# Side-chain chemistry at the interface of a minibinder and a tetratricopeptide repeat protein

A helical surface that mixes hydrocarbon with charge poses a chemical problem: covering its nonpolar groups is favorable, but stripping water from the charged groups beside them is costly. The site considered here, on a bacterial tetratricopeptide repeat protein, is such a surface, with leucines and isoleucines lying among lysines and arginines.

The target sequence is: MLTKNKLKMLEYYEKGLKLYKEMKFKEALKQFRKALEYEPSDGPTRLYIARCIELSKNPPPPDWDGVFTMTTK

The starting binder, of 93 residues, is: SREAAIQAGINLFVNGVILILGDDSKTVVKRATKIAKKVAKRFRFSLRKHNEVLFQLLAEGPDLDDAGYSNDETLDKLADKADELIDIFEKSD

Predicted starting complex, target first:
């Protein structure tokens, strides 16, 4: 079942994913934050927010395929 | 350890504020750290509440990216929101 809030969340979530795959982490973060305004407990959106912050601090290599991989560091 | 987990939440919050504001000055870091440490002190016995308050401040807080506010004004609003969330989470089970 998709409520109005869920539909709005998905709209911003999809915008965030596009920007995230382009490695535009500040811009992606803004969209994911908007998604959470509609669905504050959405697990995937919360995960991407943390990923945006981490990848902004520790950028992936230039050939990154858009998939977040835990490294051993 | 609980202490390392508390610090990880503080670090995520401070780094998130730096990213949103585009400003890693000593003033921004110090003020963001002060906010996060206040939350840590109030929830020193509940890692879940500590992490959730800091995450909500970062994700759902006031318009941190509003172009009309200075970084100081934005940090003031963030501190006010932290007081709100602390009150809410202290009353929750």
């Amino acid at each position: 079942m998709l409520t109005k809030n869920k539909l709005k969340m998905l709209e911003y979530y999809e915008k965030g994913l596009k920007l995230y795959k382009e490695m535009k982490f500040k811009e992606a973060l803004k969209q994911f934050r908007k998604a959470l305004e509609y669905e504050p407990s959405d697990g995937p959106t919360r995960l991407y927010i943390a990923r945006c912050i981490e990848l902004s601090k520790n950028p992936p290599p230039p050939d990154w395929d858009g998939v977040f991989t835990m490294t051993t560091k | 350890s609980r202490e390392a987990a508390i610090q990880a939440g503080i670090n995520l919050f401070v780094n998130g504020v730096i990213l949103i504001l585009g400003d890693d000055s000593k003033t921004v870091v110090k003020r963001a750290t002060k906010i996060a440490k206040k939350v840590a002190k109030r929830f020193r016995f509940s890692l879940r509440k500590h992490n959730e308050v800091l995450f909500q401040l970062l994700a759902e807080g006031p318009d941190l990216d509003d172009a009309g506010y200075s970084n100081d004004e934005t940090l003031d609003k963030l501190a006010d929101k932290a007081d709100e969330l602390i009150d809410i989470f202290e009353k929750s089970d």

All structures and effects of mutation described here are computed rather than measured. At the start, binder helix 1 presents L12, N15, L19 and I20 to the target, while helix 3 presents E52, F55, L58, A59, L64 and D65. Each mutant is made from, and compared with, the best design so far, called the working design. Mutations always refer to the binder.

## 1. V29→K/A59→L

Binder V29, in helix 2, has no stable target contact, while A59, in helix 3, rests against target L36. In the presence of V29→K/A59→L, predicted binding appears greatly enhanced, and this mutant becomes the working design.

Binder L59 reaches target R33 as well as L36, whereas binder K29 finds no partner. Binder D63, D65 and D66 gain salt bridges to target R33, K26 and K30, respectively, although some contacts of binder L19, I20 and L58 are lost. Better filling by leucine is a plausible cause, but the mutations are not tested separately.

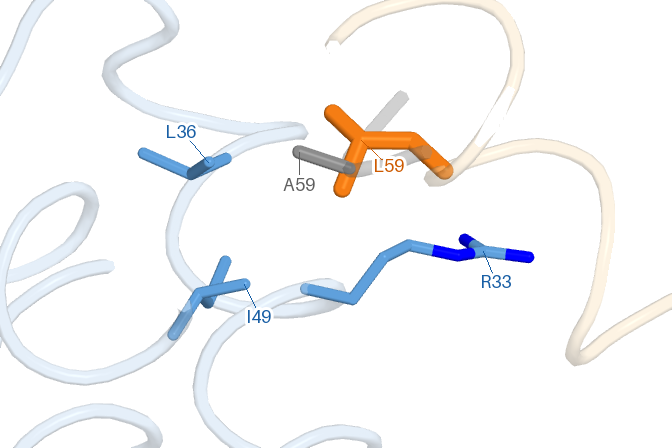
A59→L is shown beside target R33, L36 and I49, with the old side chain gray, the new one orange and target residues blue. Only one of the repeated predictions is pictured each time, with dashes for its possible hydrogen bonds; the description keeps to bonds found in a majority of the models.

## 2. P62→I

Binder P62, in helix 3, only grazes target L29, K30 and R33. With P62→I in place, predicted binding rises, and the mutation is carried forward.

Isoleucine settles against target L29 and R33. Its larger side chain probably covers more of the leucine and the arginine's hydrocarbon stem, and removing proline may also ease the helical backbone.

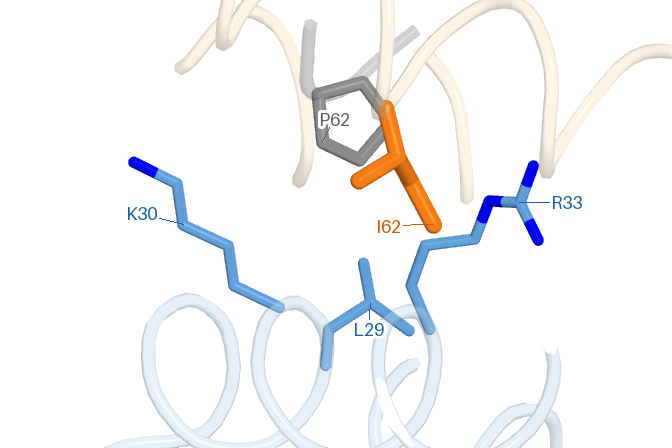
P62→I is shown with target L29, K30 and R33.

## 3. G22→D

Binder G22 lies in a loop and makes no lasting contact. After G22→D, the modelled hold on the target is neither tighter nor looser, and the working design is retained.

The aspartate merely brushes target K26, suggesting that an opposite charge nearby adds little without a settled salt bridge.

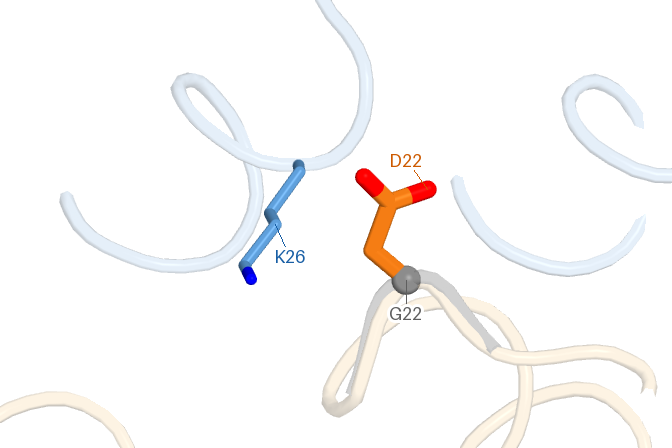
G22→D is shown with target K26.

## 4. I20→A/Q56→I

Binder I20, in helix 1, makes a backbone hydrogen bond to target K26, and binder Q56, in helix 3, lightly touches target R46. The I20→A/Q56→I variant is predicted to bind far worse and is set aside.

A20 only skims target K26 and L29, and binder I56 has no stable contact. Alanine may be too small to seat this end of the helix, although losing the glutamine could also contribute.

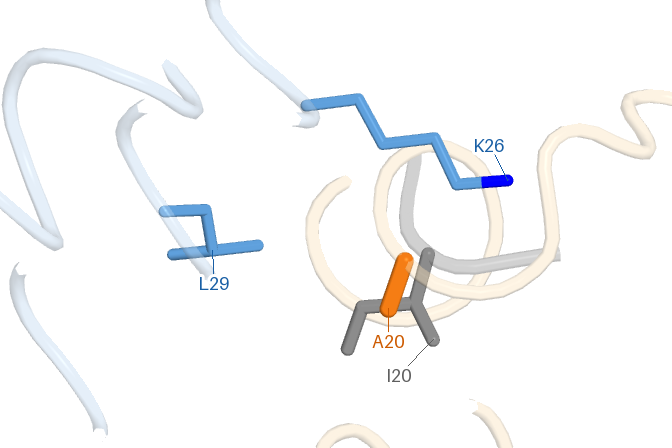
I20→A is shown with target K26 and L29.

## 5. G16→Y/I62→P

Binder G16, in helix 1, just reaches target I53, while binder I62 lies against target L29 and R33. Once G16→Y/I62→P is introduced, the computed interaction weakens sharply, and neither mutation is kept.

Y16 meets target L29 and I53, but P62 retains only R33. Binder L19 loses target I53, and the hydrogen bond of binder I20 and the salt bridge of D63 disappear. Restoring proline presumably surrenders the earlier gain, and the bulky tyrosine may also wedge helix 1 away.

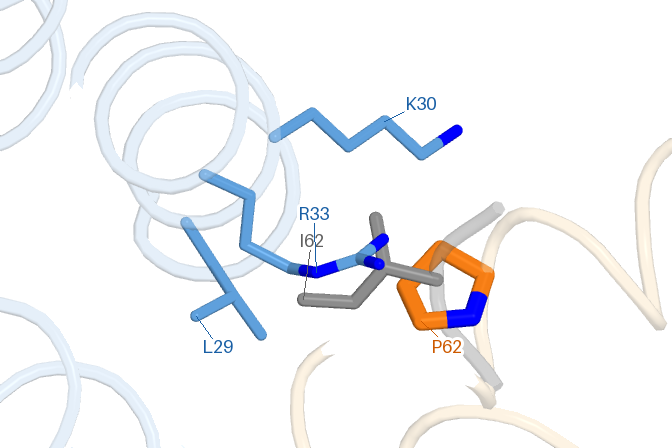
I62→P is shown with target L29, K30 and R33.

## 6. F55→H

Binder F55, in helix 3, sits against target L36, R46 and I49. Predicted binding after F55→H moves steeply downward, so phenylalanine stays.

The binder adopts a different pose, in which H55 contacts target M9, L10, Y13 and P44 and hydrogen-bonds to D42. The smaller, more polar ring probably cannot anchor the original patch.

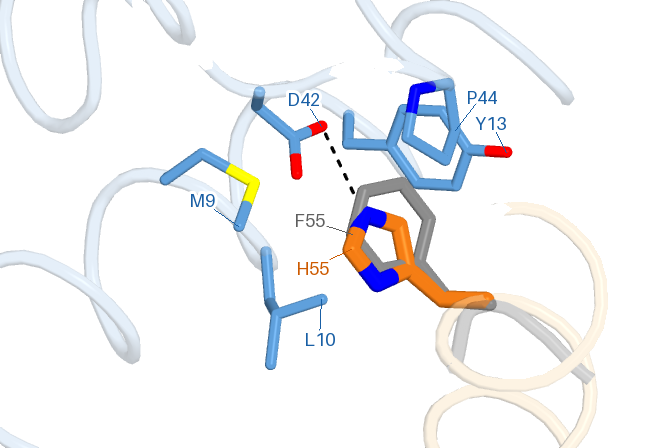
F55→H is shown with target M9, L10, Y13, D42 and P44, the old binder being laid onto the new pose.

## 7. L19→E/D65→W

Binder L19, in helix 1, nestles among target K26, L29, I53 and S56, and binder D65, in helix 3, pairs with target K26. In the presence of L19→E/D65→W, predicted binding appears greatly diminished, and the mutant is dropped.

No reliable pose emerges. Burying a carboxylate among nonpolar groups and removing a salt bridge could each be costly.

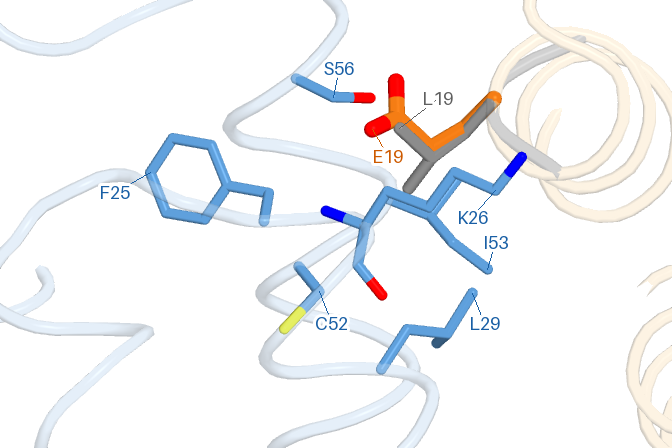
L19→E is overlaid on the working design's pose, near target K26, L29, I53 and S56.

## 8. I20→W

Binder I20 hydrogen-bonds through its backbone to target K26. With I20→W in place, modelled binding falls, and isoleucine is retained.

Tryptophan makes only glancing contact with target K26 and L29, and binder L19 loses its contact with that lysine. A new hydrogen bond from binder N15 to target K57 evidently does not compensate. The large ring may disturb the local fit.

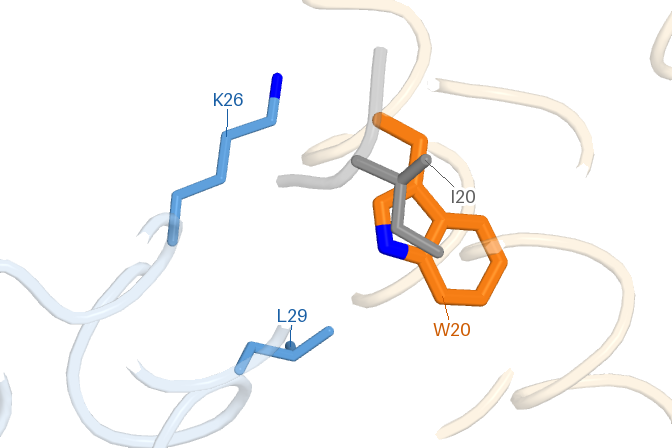
I20→W is shown with target K26 and L29.

## 9. L19→K/D63→A

Binder L19 occupies the patch around target L29 and I53. Binder D63, in helix 3, forms a salt bridge with target R33 but lies near the like-charged target E37. After L19→K/D63→A, the predicted hold is far looser, and the working design stands.

The binder cannot be placed with confidence. Charge at a nonpolar position and the missing salt bridge are both plausible causes, outweighing any relief of repulsion.

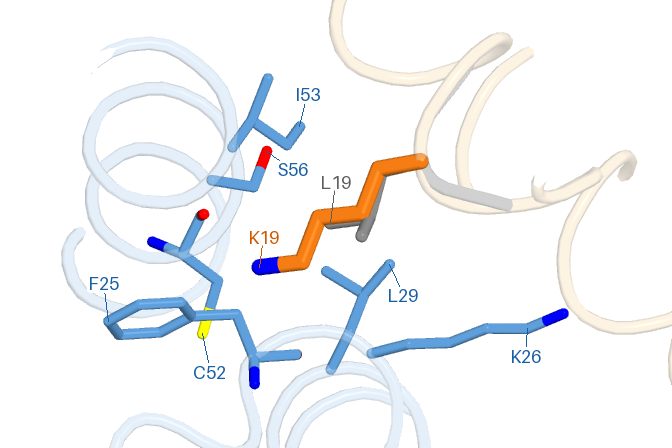
L19→K is overlaid on the working design's pose, near target K26, L29, I53 and S56.

## 10. N15→D

Binder N15, in helix 1, leans on target K57. The N15→D variant is expected to bind about as well and is not adopted.

Aspartate keeps the contact and adds a salt bridge to the same lysine. The attraction may be offset by the cost of partly dehydrating both charges.

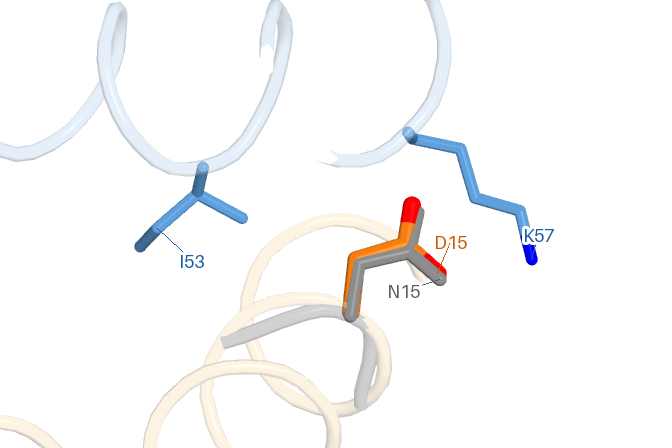
N15→D is shown with target I53 and K57.

## 11. L12→F/T74→I

Binder L12, in helix 1, covers target A50 and I53, while binder T74, in helix 4, has no persistent contact. Once L12→F/T74→I is introduced, the computed interaction remains essentially unaltered, as does the working design.

F12 covers the same residues, I74 makes no stable contact, and binder D65 gains a salt bridge to target K30. Position 12 seems to accept either nonpolar side chain.

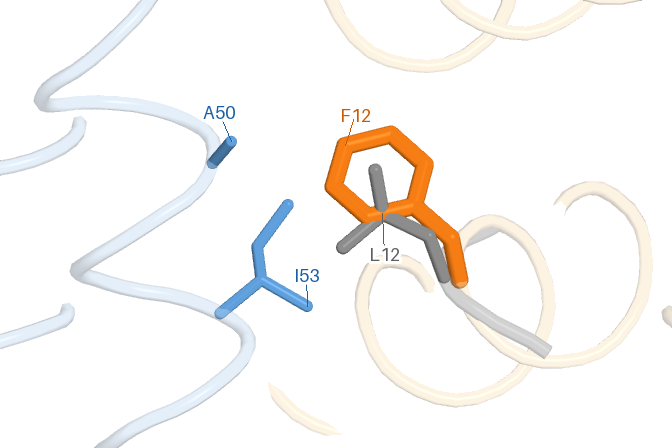
L12→F is shown with target A50 and I53.

## 12. L19→K

Binder L19, which contacts target K26, L29, I53 and S56, is now mutated alone. Predicted binding after L19→K moves far downward, and leucine stays.

There is no dependable pose. Lysine here is thus sufficient for a large loss without D63→A, probably because its charge suits neither the nonpolar patch nor the neighboring target lysines.

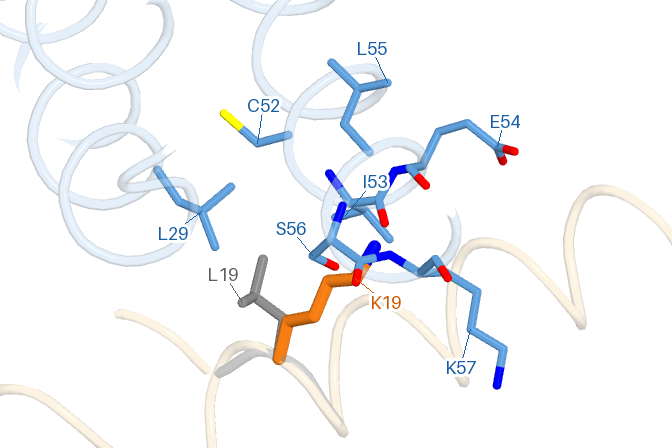
L19→K is overlaid on the working design's pose, near target L29, C52, I53, S56 and K57.

## 13. D66→T

Binder D66, in helix 3, forms a salt bridge with target K30. In the presence of D66→T, predicted binding appears unaffected, and the mutation is not carried forward.

Threonine scarcely reaches the lysine, but binder D65 now pairs with it. Neighboring carboxylates may be able to stand in for one another.

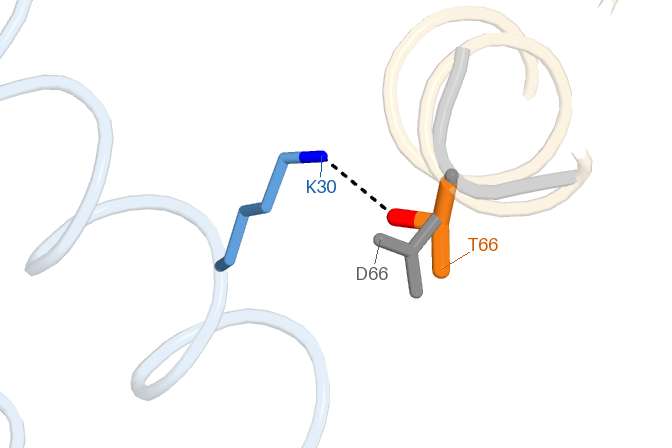
D66→T is shown with target K30.

## 14. Y69→L

Binder Y69 is a loop residue without a regular target partner. With Y69→L in place, computed binding stays level, and the working design is unchanged.

Leucine likewise finds no partner, which probably explains the indifference.

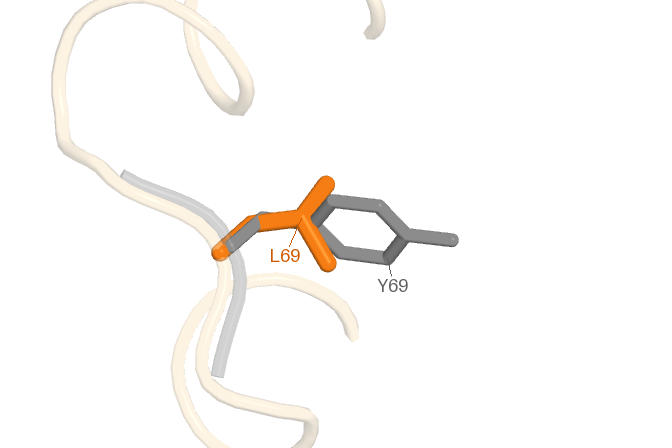
Y69→L is shown with no target residue close enough to be drawn.

## 15. N15→L/F55→Q

Binder N15 touches target K57, and binder F55 lies against target L36, R46 and I49. After N15→L/F55→Q, the modelled hold is much looser, and both mutations are discarded.

The pose is too uncertain to assign contacts. Replacing the aromatic ring with a polar amide is a likely cause, given the histidine result, but N15→L may share responsibility.

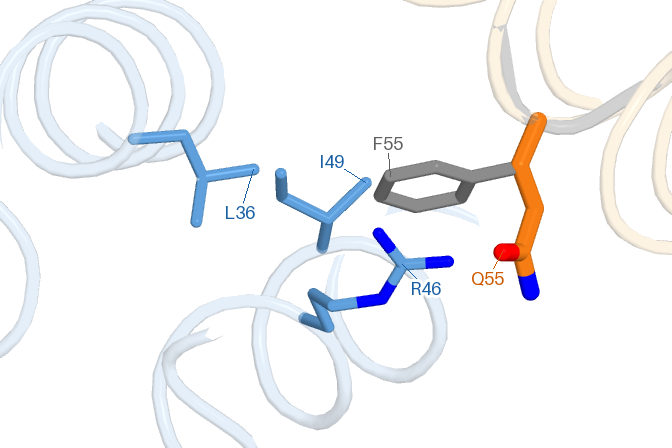
F55→Q is overlaid on the working design's pose, near target L36, R46 and I49.

## 16. G16→N/F55→Y

Binder G16 grazes target I53, while binder F55 engages target L36, R46 and I49. The G16→N/F55→Y variant is predicted to bind far worse and is not kept.

No trustworthy placement results. Tyrosine may bury a hydroxyl without a partner, or asparagine may crowd a space that suits glycine; this mutant cannot distinguish the two.

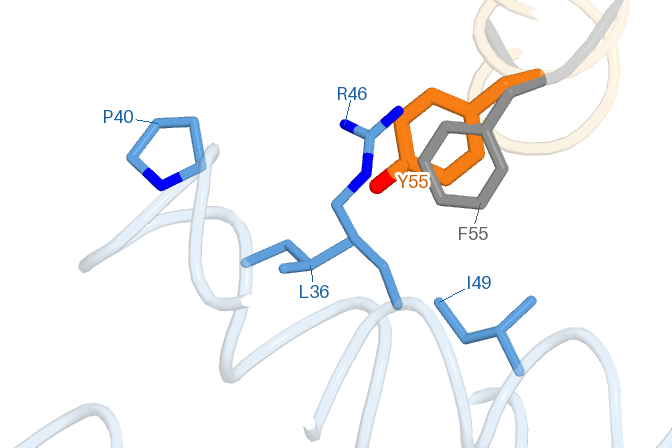
F55→Y is overlaid on the working design's pose, near target L36, P40, R46 and I49.

## 17. L59→D/D65→E

Binder L59 rests on target R33 and L36, and binder D65 pairs with target K26. Once L59→D/D65→E is introduced, the predicted interaction weakens greatly, and the working design stands.

The binder's position is left unresolved. Since D65→E preserves charge, the likelier cause is aspartate replacing hydrocarbon beside target L36, although that mutation is not isolated.

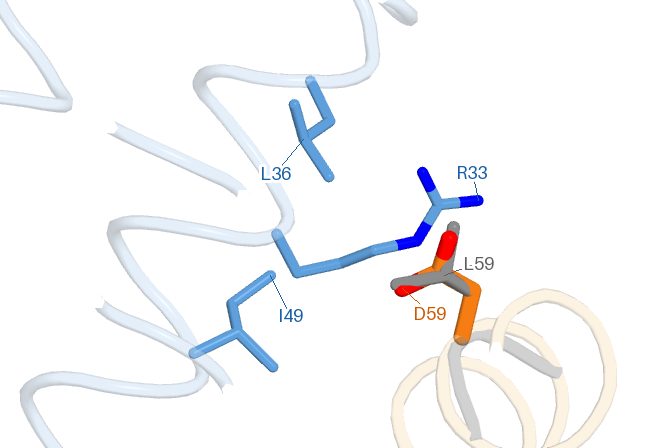
L59→D is overlaid on the working design's pose, near target R33, L36 and I49.

## 18. L59→T/I62→V

Binder L59 and I62 both contact target R33, and also touch target L36 and L29, respectively. Computed binding after L59→T/I62→V moves downward, and neither mutation is adopted.

T59 keeps target R33 but loses L36, while V62 retains the partners of isoleucine. Both side chains are smaller, so reduced nonpolar coverage is a reasonable explanation.

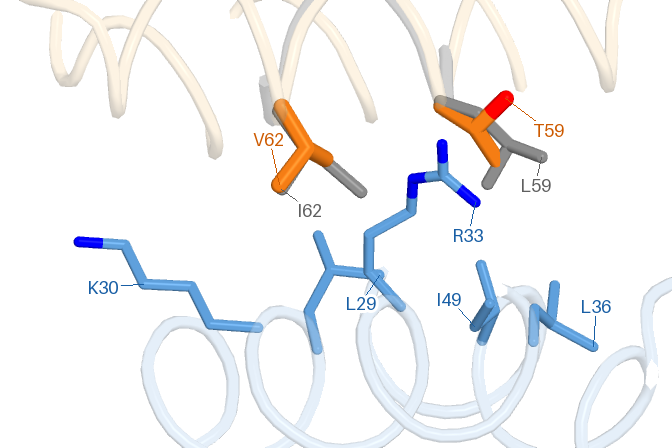
L59→T/I62→V is shown with target L29, K30, R33, L36 and I49.

## The final design and what the target favors

The best design overall carries V29→K/A59→L/P62→I and is predicted to bind far better than the start, with a confidently modelled interface.

Its sequence is: SREAAIQAGINLFVNGVILILGDDSKTVKKRATKIAKKVAKRFRFSLRKHNEVLFQLLLEGIDLDDAGYSNDETLDKLADKADELIDIFEKSD

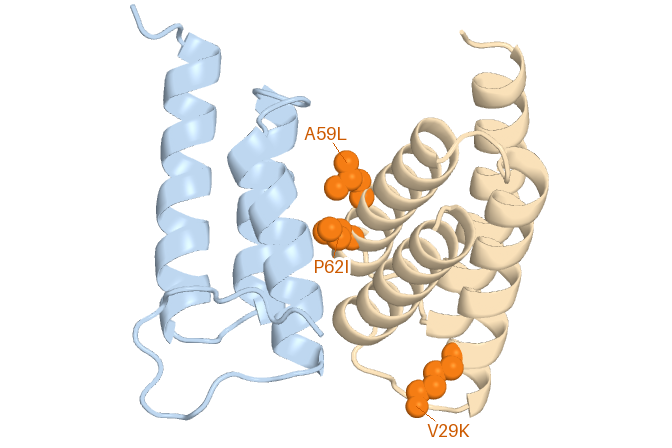
The final complex is shown with the target pale blue, the binder pale orange and the side chains that differ from the start as orange spheres.

The predictions favor a nonpolar core spanning two binder helices. Leucine suits position 19, against target L29 and I53, and phenylalanine suits position 55, against target L36, R46 and I49. Sizeable aliphatic side chains, leucine at 59 and isoleucine at 62, extend this core around target R33. Isoleucine is preferred at binder position 20, and glycine is the cautious choice at 16, although its replacements occur only alongside other mutations.

Around the core, binder E52, D63, D65 and D66 pair with target R46, R33, K26 and K30, respectively. This acidic rim complements the basic site, yet extra aspartates at binder positions 15 and 22 bring no clear predicted gain, and D66 is replaceable. Binder positions 12, 69 and 74 also tolerate the substitutions tried.

The predictions disfavor charge at binder position 19, histidine at 55 and tryptophan at 20. On the less direct evidence of paired mutations, they also argue against other polar groups at 55, charge at 59, and smaller side chains at 20, 59 and 62.